Scientist: Which surface of the target does this binder cover?

Colleague: A patch of the bacterial CRISPR-associated endoribonuclease Cas2 where helix, strand and loop meet, with hydrophobic side chains bordered by charged ones.

Scientist: The Cas2 sequence is MIYIVTYDIRFDKTNDSRAQKRLREVSRVLQDFGLRRQRSVFECILEADRLELLKKRILRVIDRKRDSIRIYPLCEKCLKKTIVQGIGEIITIQEYEIV

The starting nanobody is EVQLVESGGGVVQPGGSLRLSCVASRIIVSKIYMAWYRQTPGNQRDWLATITTDGSPYYADSVKGRFTVSRDNAKNTVYLQMNSLRPEDTALYYCRDLRYGYWGQGTLVTVSS

Structure prediction before any mutation:
Amino acid sequence: MIYIVTYDIRFDKTNDSRAQKRLREVSRVLQDFGLRRQRSVFECILEADRLELLKKRILRVIDRKRDSIRIYPLCEKCLKKTIVQGIGEIITIQEYEIV
Amino acid sequence: EVQLVESGGGVVQPGGSLRLSCVASRIIVSKIYMAWYRQTPGNQRDWLATITTDGSPYYADSVKGRFTVSRDNAKNTVYLQMNSLRPEDTALYYCRDLRYGYWGQGTLVTVSS
């Protein structure tokens, strides 16, 4: 099954080191399951047990009161019809860590 | 049971090159995302490169321009060509299937003068 995973890590202040840590940890978890397509978007092709593991690991690193995660199931035909405008390159993990 | 077997590690001088291989069984490497990682003692495994189902390569910034991931579908094998090696590239290198989560056993690369 194909899954598009998006995340939004809430920063409550400038220089929020705890939110920066959560951002790095979510990114590091998702790197084990798929390919980064955008700063906060991963594309994953997973069996059901791998999806359940992904969900567990994400819950361990996010703040459920501040952060949001969305996992969209997508068919292969639908993925092939993705429209890309602008830069199609992935954004590296180092660029996120600088923020 | 899926098996991933890495090979091609060894000792090389700084600036040298190595080609790592990952032979897969019981999965088809062209139908999943395959990735390379490395690990130094006491650290987590770091992602290096991913090759997609259509053969498109993606790289971590630390290795972009020096490493090339590729695939031979007939041999069910993924490669990591490593050029311009540096002492900091010394690590245990792993391939991984991202769909089922299997790891290889790792192959050691040592870059030293």
């Amino acid at each position: 099954m194909i899954y598009i995973v998006t995340y939004d890590i809430r920063f409550d202040k400038t220089n929020d080191s705890r939110a920066q840590k959560r951002l790095r940890e979510v990114s590091r978890v998702l790197q084990d399951f798929g390919l980064r397509r955008q700063r906060s978007v991963f594309e994953c092709i997973l069996e059901a047990d791998r999806l359940e593991l992904l969900k567990k690991r994400i819950l361990r690193v996010i703040d459920r009161k501040r952060d949001s995660i969305r996992i969209y199931p997508l068919c292969e035909k639908c993925l092939k019809k993705t429209i890309v405008q602008g830069i199609g390159e992935i954004i590296t993990i180092q660029e996120y860590e600088i923020v | 049971e899926v098996q991933l077997v890495e090979s091609g590690g060894g000792v090389v001088q700084p600036g040298g090159s190595l080609r790592l291989s990952c032979v897969a069984s019981r999965i088809i490497v062209s139908k999943i995302y395959m990735a390379w990682y490395r690990q130094t003692p006491g650290n987590q495994r770091d992602w290096l490169a991913t090759i997609t189902t259509d053969g498109s390569p993606y790289y971590a910034d630390s290795v972009k321009g020096r490493f090339t991931v590729s695939r031979d579908n007939a041999k069910n094998t993924v490669y990591l060509q490593m050029n311009s090696l540096r002492p900091e590239d010394t690590a245990l290198y792993y391939c991984r299937d991202l769909r089922y989560g299997y790891w290889g056993q790792g192959t050691l690369v040592t870059v030293s003068s």

Numbering runs sequentially along each chain, without an antibody scheme. How are mutants judged?

Colleague: Each is compared with the reference, the best design so far. All structures and effects come from computation, and none is measured.

Scientist: What does Y33W+Y100L do?

Colleague: It is predicted to be deleterious. In the reference, Y33 in CDR1 lies against the target's L35, E43 and I45 and hydrogen-bonds to E43, while Y100 in CDR3 rests on target E47. The mutant cannot be placed reliably, and either mutation could be responsible.

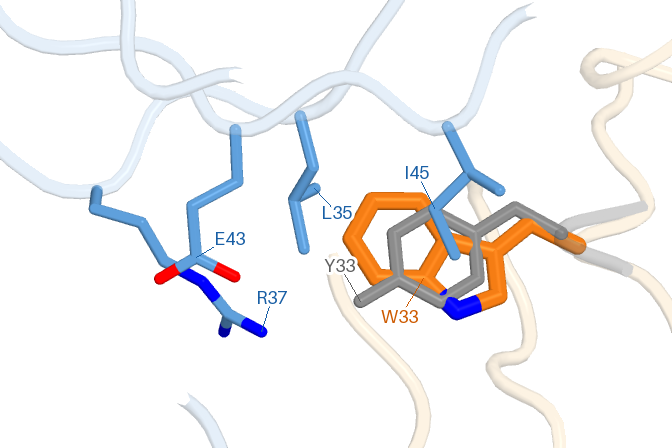
Y33W near target L35, R37, E43 and I45, with the old side chain gray, the new one orange and target residues blue. Here and below, any dashes link polar atoms that lie close in one sampled model; the text follows the consensus of the predictions, so the two can differ.

Scientist: And T52P+L98K?

Colleague: Predicted binding is greatly reduced, with no dependable pose. T52 in CDR2 only grazes target L35, but L98 in CDR3 covers target F33 and G34, and its backbone hydrogen-bonds to target R50. Lysine may bring unwelcome charge near that arginine, or proline may distort CDR2.

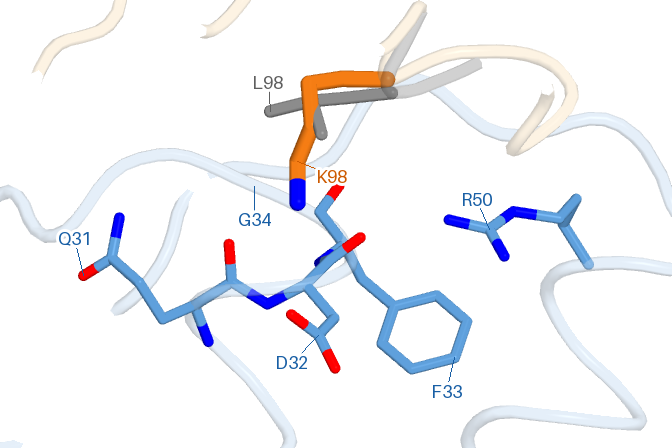
L98K laid onto the earlier pose, with target Q31 to G34 and R50.

Scientist: How about Y58V+Y100S?

Colleague: This is a better predicted binder and becomes the reference. In CDR2, valine keeps the contact with target L35 but gives up tyrosine's hydrogen bond to target R37. S100 only brushes target E47 and R50. The binder's Y33 and T52 gain packing on target G34 and L35 respectively, while its R96 loses a hydrogen bond to the target's D32 backbone. A snugger fit around L35 may explain the gain, but neither mutation is isolated.

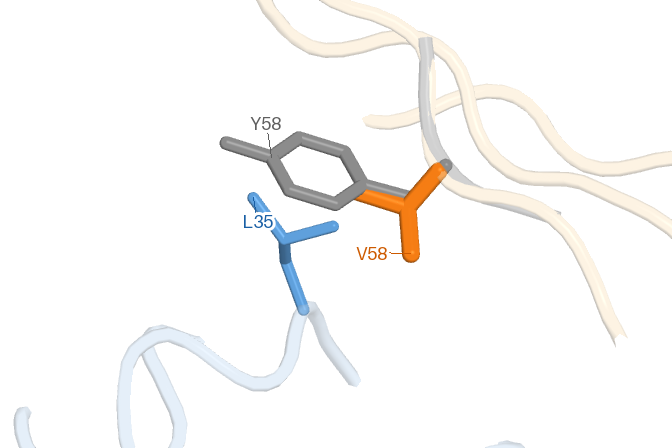
Y58V beside target L35, with the old binder laid onto the new pose.

Scientist: What happens with Y33G?

Colleague: It is computed to be strongly unfavorable, and the binding mode becomes uncertain. Glycine removes both the ring that covers target G34, L35, E43 and I45 and the hydroxyl that bonds to E43. As this mutation stands alone, the tyrosine looks like an anchor.

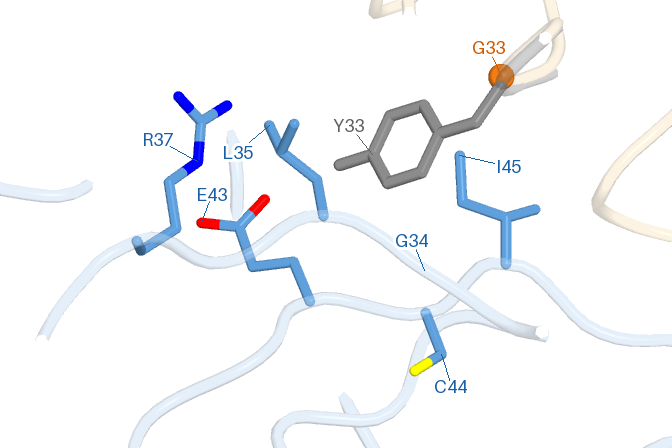
Y33G laid onto the earlier pose, with target G34, L35, R37 and E43 to I45.

Scientist: And R99D+S100E, in CDR3?

Colleague: Predicted binding is sharply reduced, and no trustworthy pose emerges. The binder's R99 lies along target I45, L46 and E47, with a backbone-to-backbone hydrogen bond to E47, which S100 skims. Two new carboxylates beside that glutamate probably repel it.

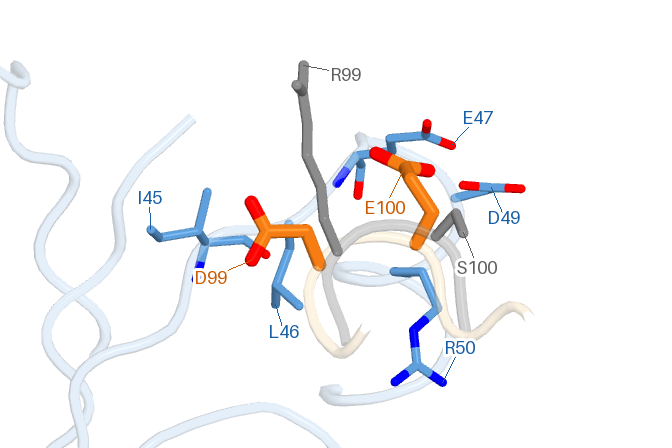
R99D+S100E laid onto the earlier pose, with target I45 to E47, D49 and R50.

Scientist: What about T52M+S100Q?

Colleague: It is a much poorer predicted binder, without a reliable placement. T52 now sits against target L35, and S100 is at the fringe near target E47 and R50. Methionine might crowd L35, but the contacts do not settle the cause.

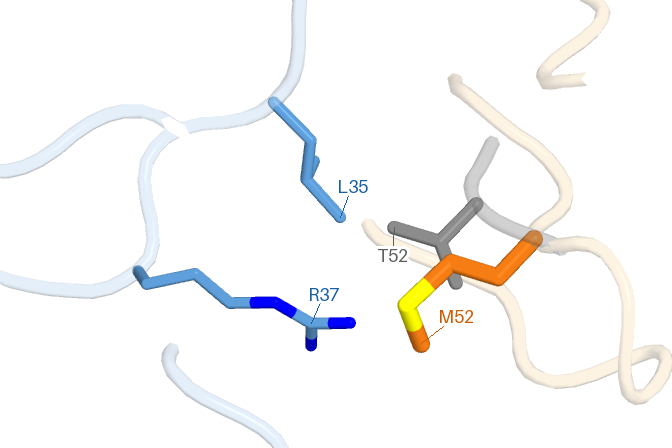
T52M near target L35 and R37.

Scientist: How does V29I+D54G+S100Y fare?

Colleague: Predicted binding is improved, so all three carry forward. The restored Y100 rests on target E47 again. Position 29 in CDR1 and position 54 in CDR2 make no lasting target contact before or after. The binder's K31 gains a salt bridge to target E76, while its Y33 and R99 lose packing on target G34 and E47 respectively. No single mutation can take the credit.

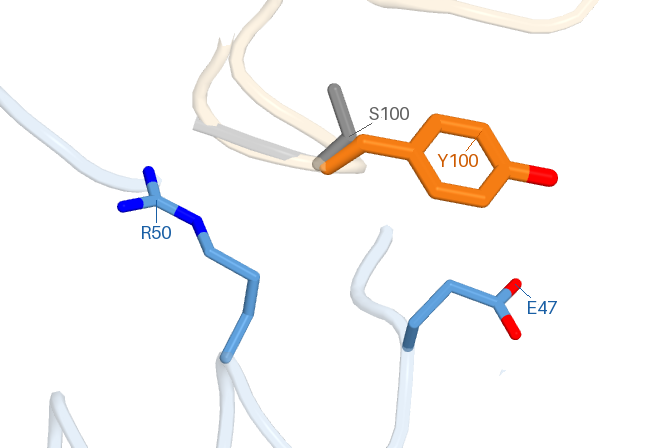
S100Y beside target E47 and R50.

Scientist: What does L98Q do?

Colleague: It is predicted to be strongly deleterious. Glutamine still touches target F33 and G34 and adds hydrogen bonds to the target backbone at Q31 and G34, as the binder's Y37 does at Q31. But the backbone bond to target R50 goes, as does the binder's T52 contact with target L35. New polar contacts apparently cannot replace leucine's hydrophobic fit.

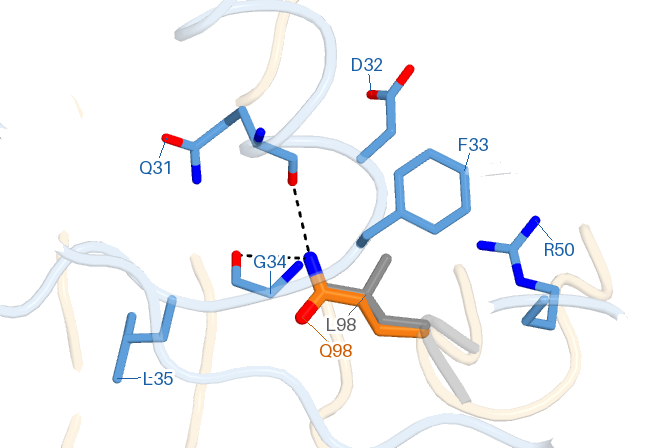
L98Q with target Q31 to L35 and R50.

Scientist: And T53Y, in CDR2?

Colleague: It is computed to be unfavorable. Threonine hardly reaches target I45, whereas tyrosine packs against it. The contacts do not explain the loss, but they show that added contact need not help.

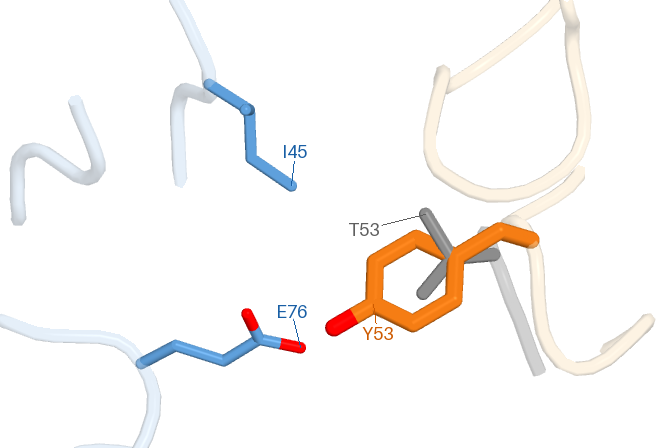
T53Y near target I45 and E76.

Scientist: What about R96E, in CDR3?

Colleague: Predicted binding is greatly reduced, leaving no credible pose. R96 forms a salt bridge with target D32, though it also sits near the like-charged target R50. Glutamate might suit R50, but it would face the acidic D32. The pairing with D32 seems to matter more.

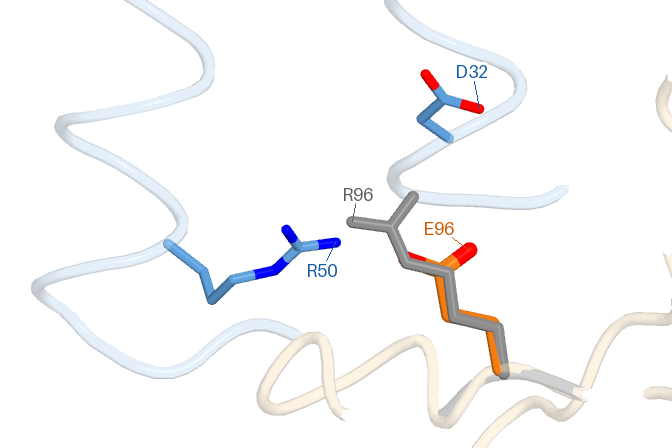
R96E laid onto the earlier pose, with target D32 and R50.

Scientist: And R96S+L98M?

Colleague: This is a far poorer predicted binder, and its position is unresolved. Serine cannot supply the salt bridge to target D32, and methionine puts a more flexible chain where leucine covers target F33 and G34. Losing the arginine fits the previous result, but methionine may contribute too.

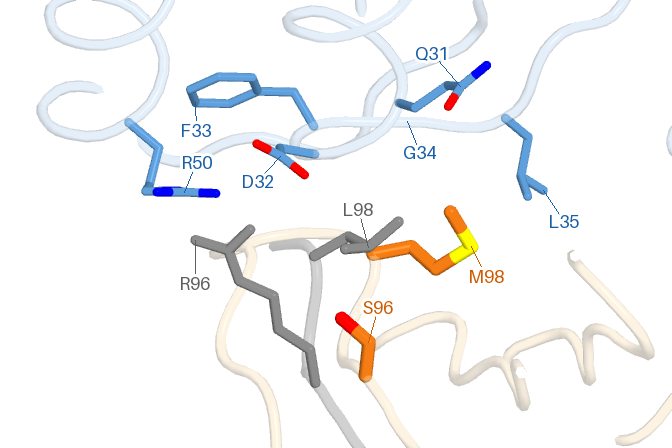
L98M+R96S with target Q31 to L35 and R50.

Scientist: How about V58Y+L98S?

Colleague: It is computed to be highly unfavorable. Y58 keeps the contact with target L35 and regains its hydrogen bond to target R37. S98 retains target F33 and the backbone bond to R50 but loses G34. The framework's Y37 and Q44 gain contacts with target Q31 and R28 respectively, while the binder's T52 leaves L35. Given L98Q, I suspect the missing leucine, though both mutations could matter.

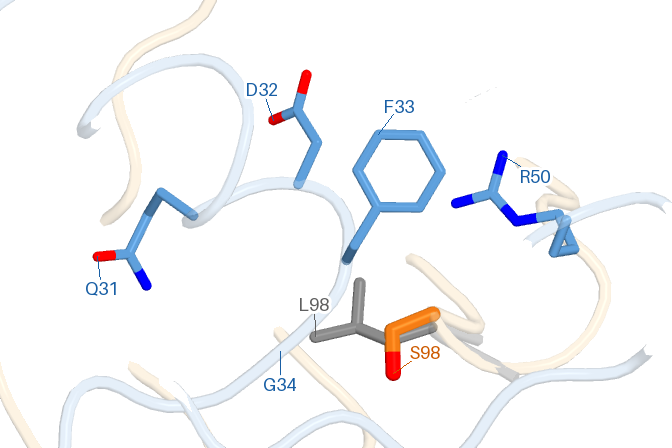
L98S with target Q31 to G34 and R50.

Scientist: What comes of Y33D+Y100R+G101P?

Colleague: It is predicted to be severely deleterious, with no convincing pose. Aspartate removes the ring from target L35 and I45 and brings negative charge toward target E43. Arginine replaces the ring on target E47, and proline may constrain CDR3 where G101 grazes target R50. Their separate effects are unknown.

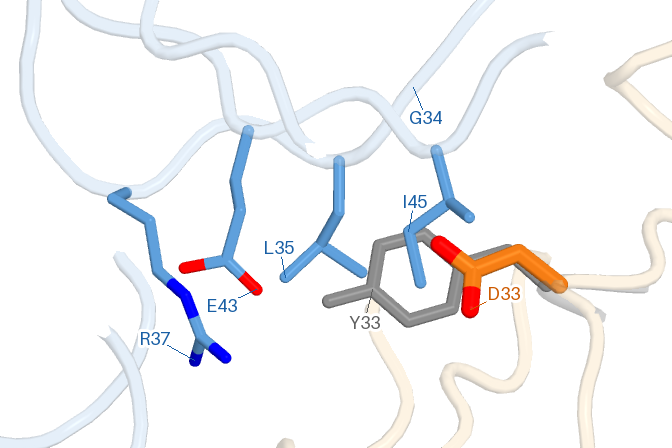
Y33D laid onto the earlier pose, with target G34, L35, R37, E43 and I45.

Scientist: And I32S, in CDR1?

Colleague: It is predicted to be beneficial and joins the reference. Neither isoleucine nor serine holds a target contact, so contacts do not explain the gain. Serine might influence how the loop presents the neighboring Y33, but that is conjecture.

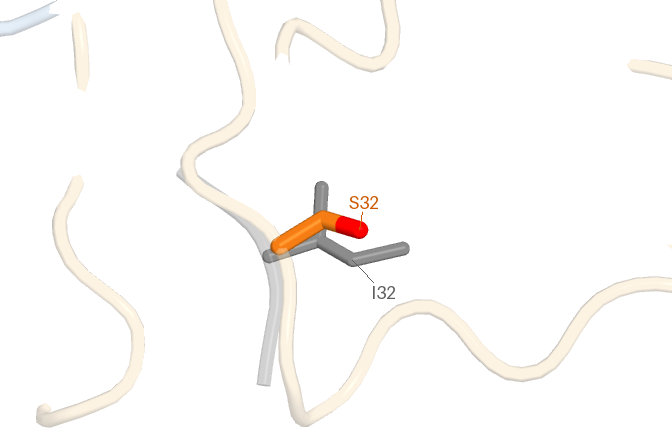
I32S, with no target residue close enough to be drawn.

Scientist: What does R99Y do?

Colleague: Predicted binding is reduced. Tyrosine keeps the packing on target I45 and L46 and the backbone bond to E47, and it also leans on E47. What disappears is the salt bridge arginine makes to E47 in this reference, suggesting that the positive charge is useful.

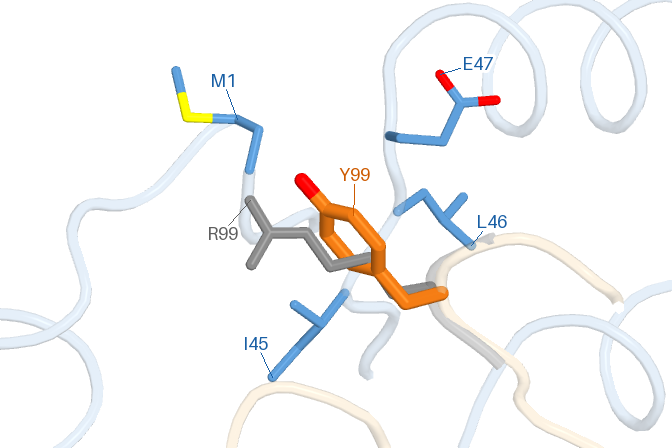
R99Y with target M1, I45, L46 and E47.

Scientist: And Y33T+G101S?

Colleague: It is a much poorer predicted binder, and it adopts a different pose. T33 leaves the target's L35, E43 and I45 to touch and hydrogen-bond with target E97. Where G101 only brushed target R50, serine meets target F33 and G34 and bonds to the Q31 backbone. Losing the tyrosine anchor may permit this shift, though serine could share the blame.

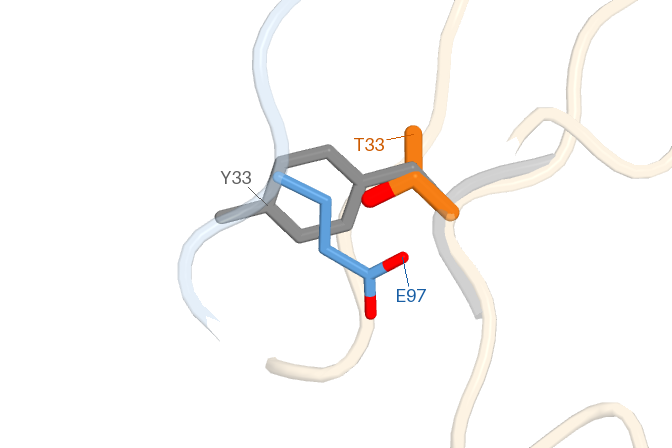
Y33T beside target E97, with the old binder laid onto the new pose.

Scientist: Which design is best overall?

Colleague: The one carrying V29I+I32S+D54G+Y58V, with position 100 back to tyrosine. It is a far better predicted binder than the start, with a confidently modelled interface.

Its sequence is EVQLVESGGGVVQPGGSLRLSCVASRIIISKSYMAWYRQTPGNQRDWLATITTGGSPVYADSVKGRFTVSRDNAKNTVYLQMNSLRPEDTALYYCRDLRYGYWGQGTLVTVSS

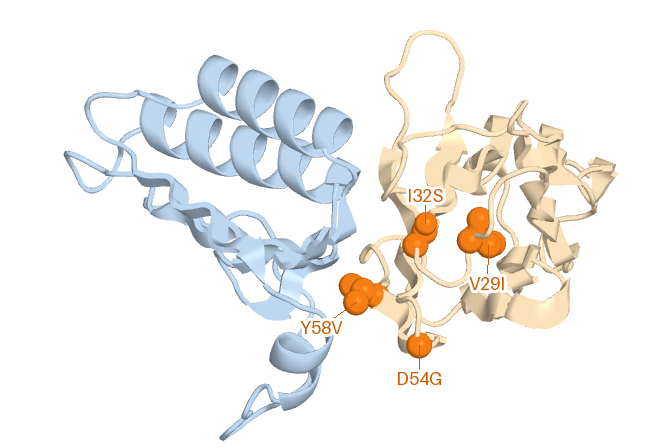
The final complex, with the target pale blue, the binder pale orange and side chains that differ from the start as orange spheres.

Scientist: So what does this target want from a binder?

Colleague: The predictions favor tyrosine at binder position 33, covering target L35 and I45 and bonding to E43, and leucine at 98, over target F33 and G34. They favor arginines at 96 and 99, paired with target D32 and E47. Around that core, the binder's T50 and V58 meet target L35, and its Y100 rests on E47, although serine at 100 also appears in an improved mutant. From the framework, W47 contacts target Q31, while Y37 and K64 hydrogen-bond to target D32 and T92; these positions are not varied. Away from the contacts, serine is favored over isoleucine at 32.

The predictions argue against stripping the ring from 33, making 98 polar, putting acidic side chains opposite the target's carboxylates, or adding a bulky ring at 53. Extra hydrogen bonds or packing do not appear to compensate for losing the core interactions.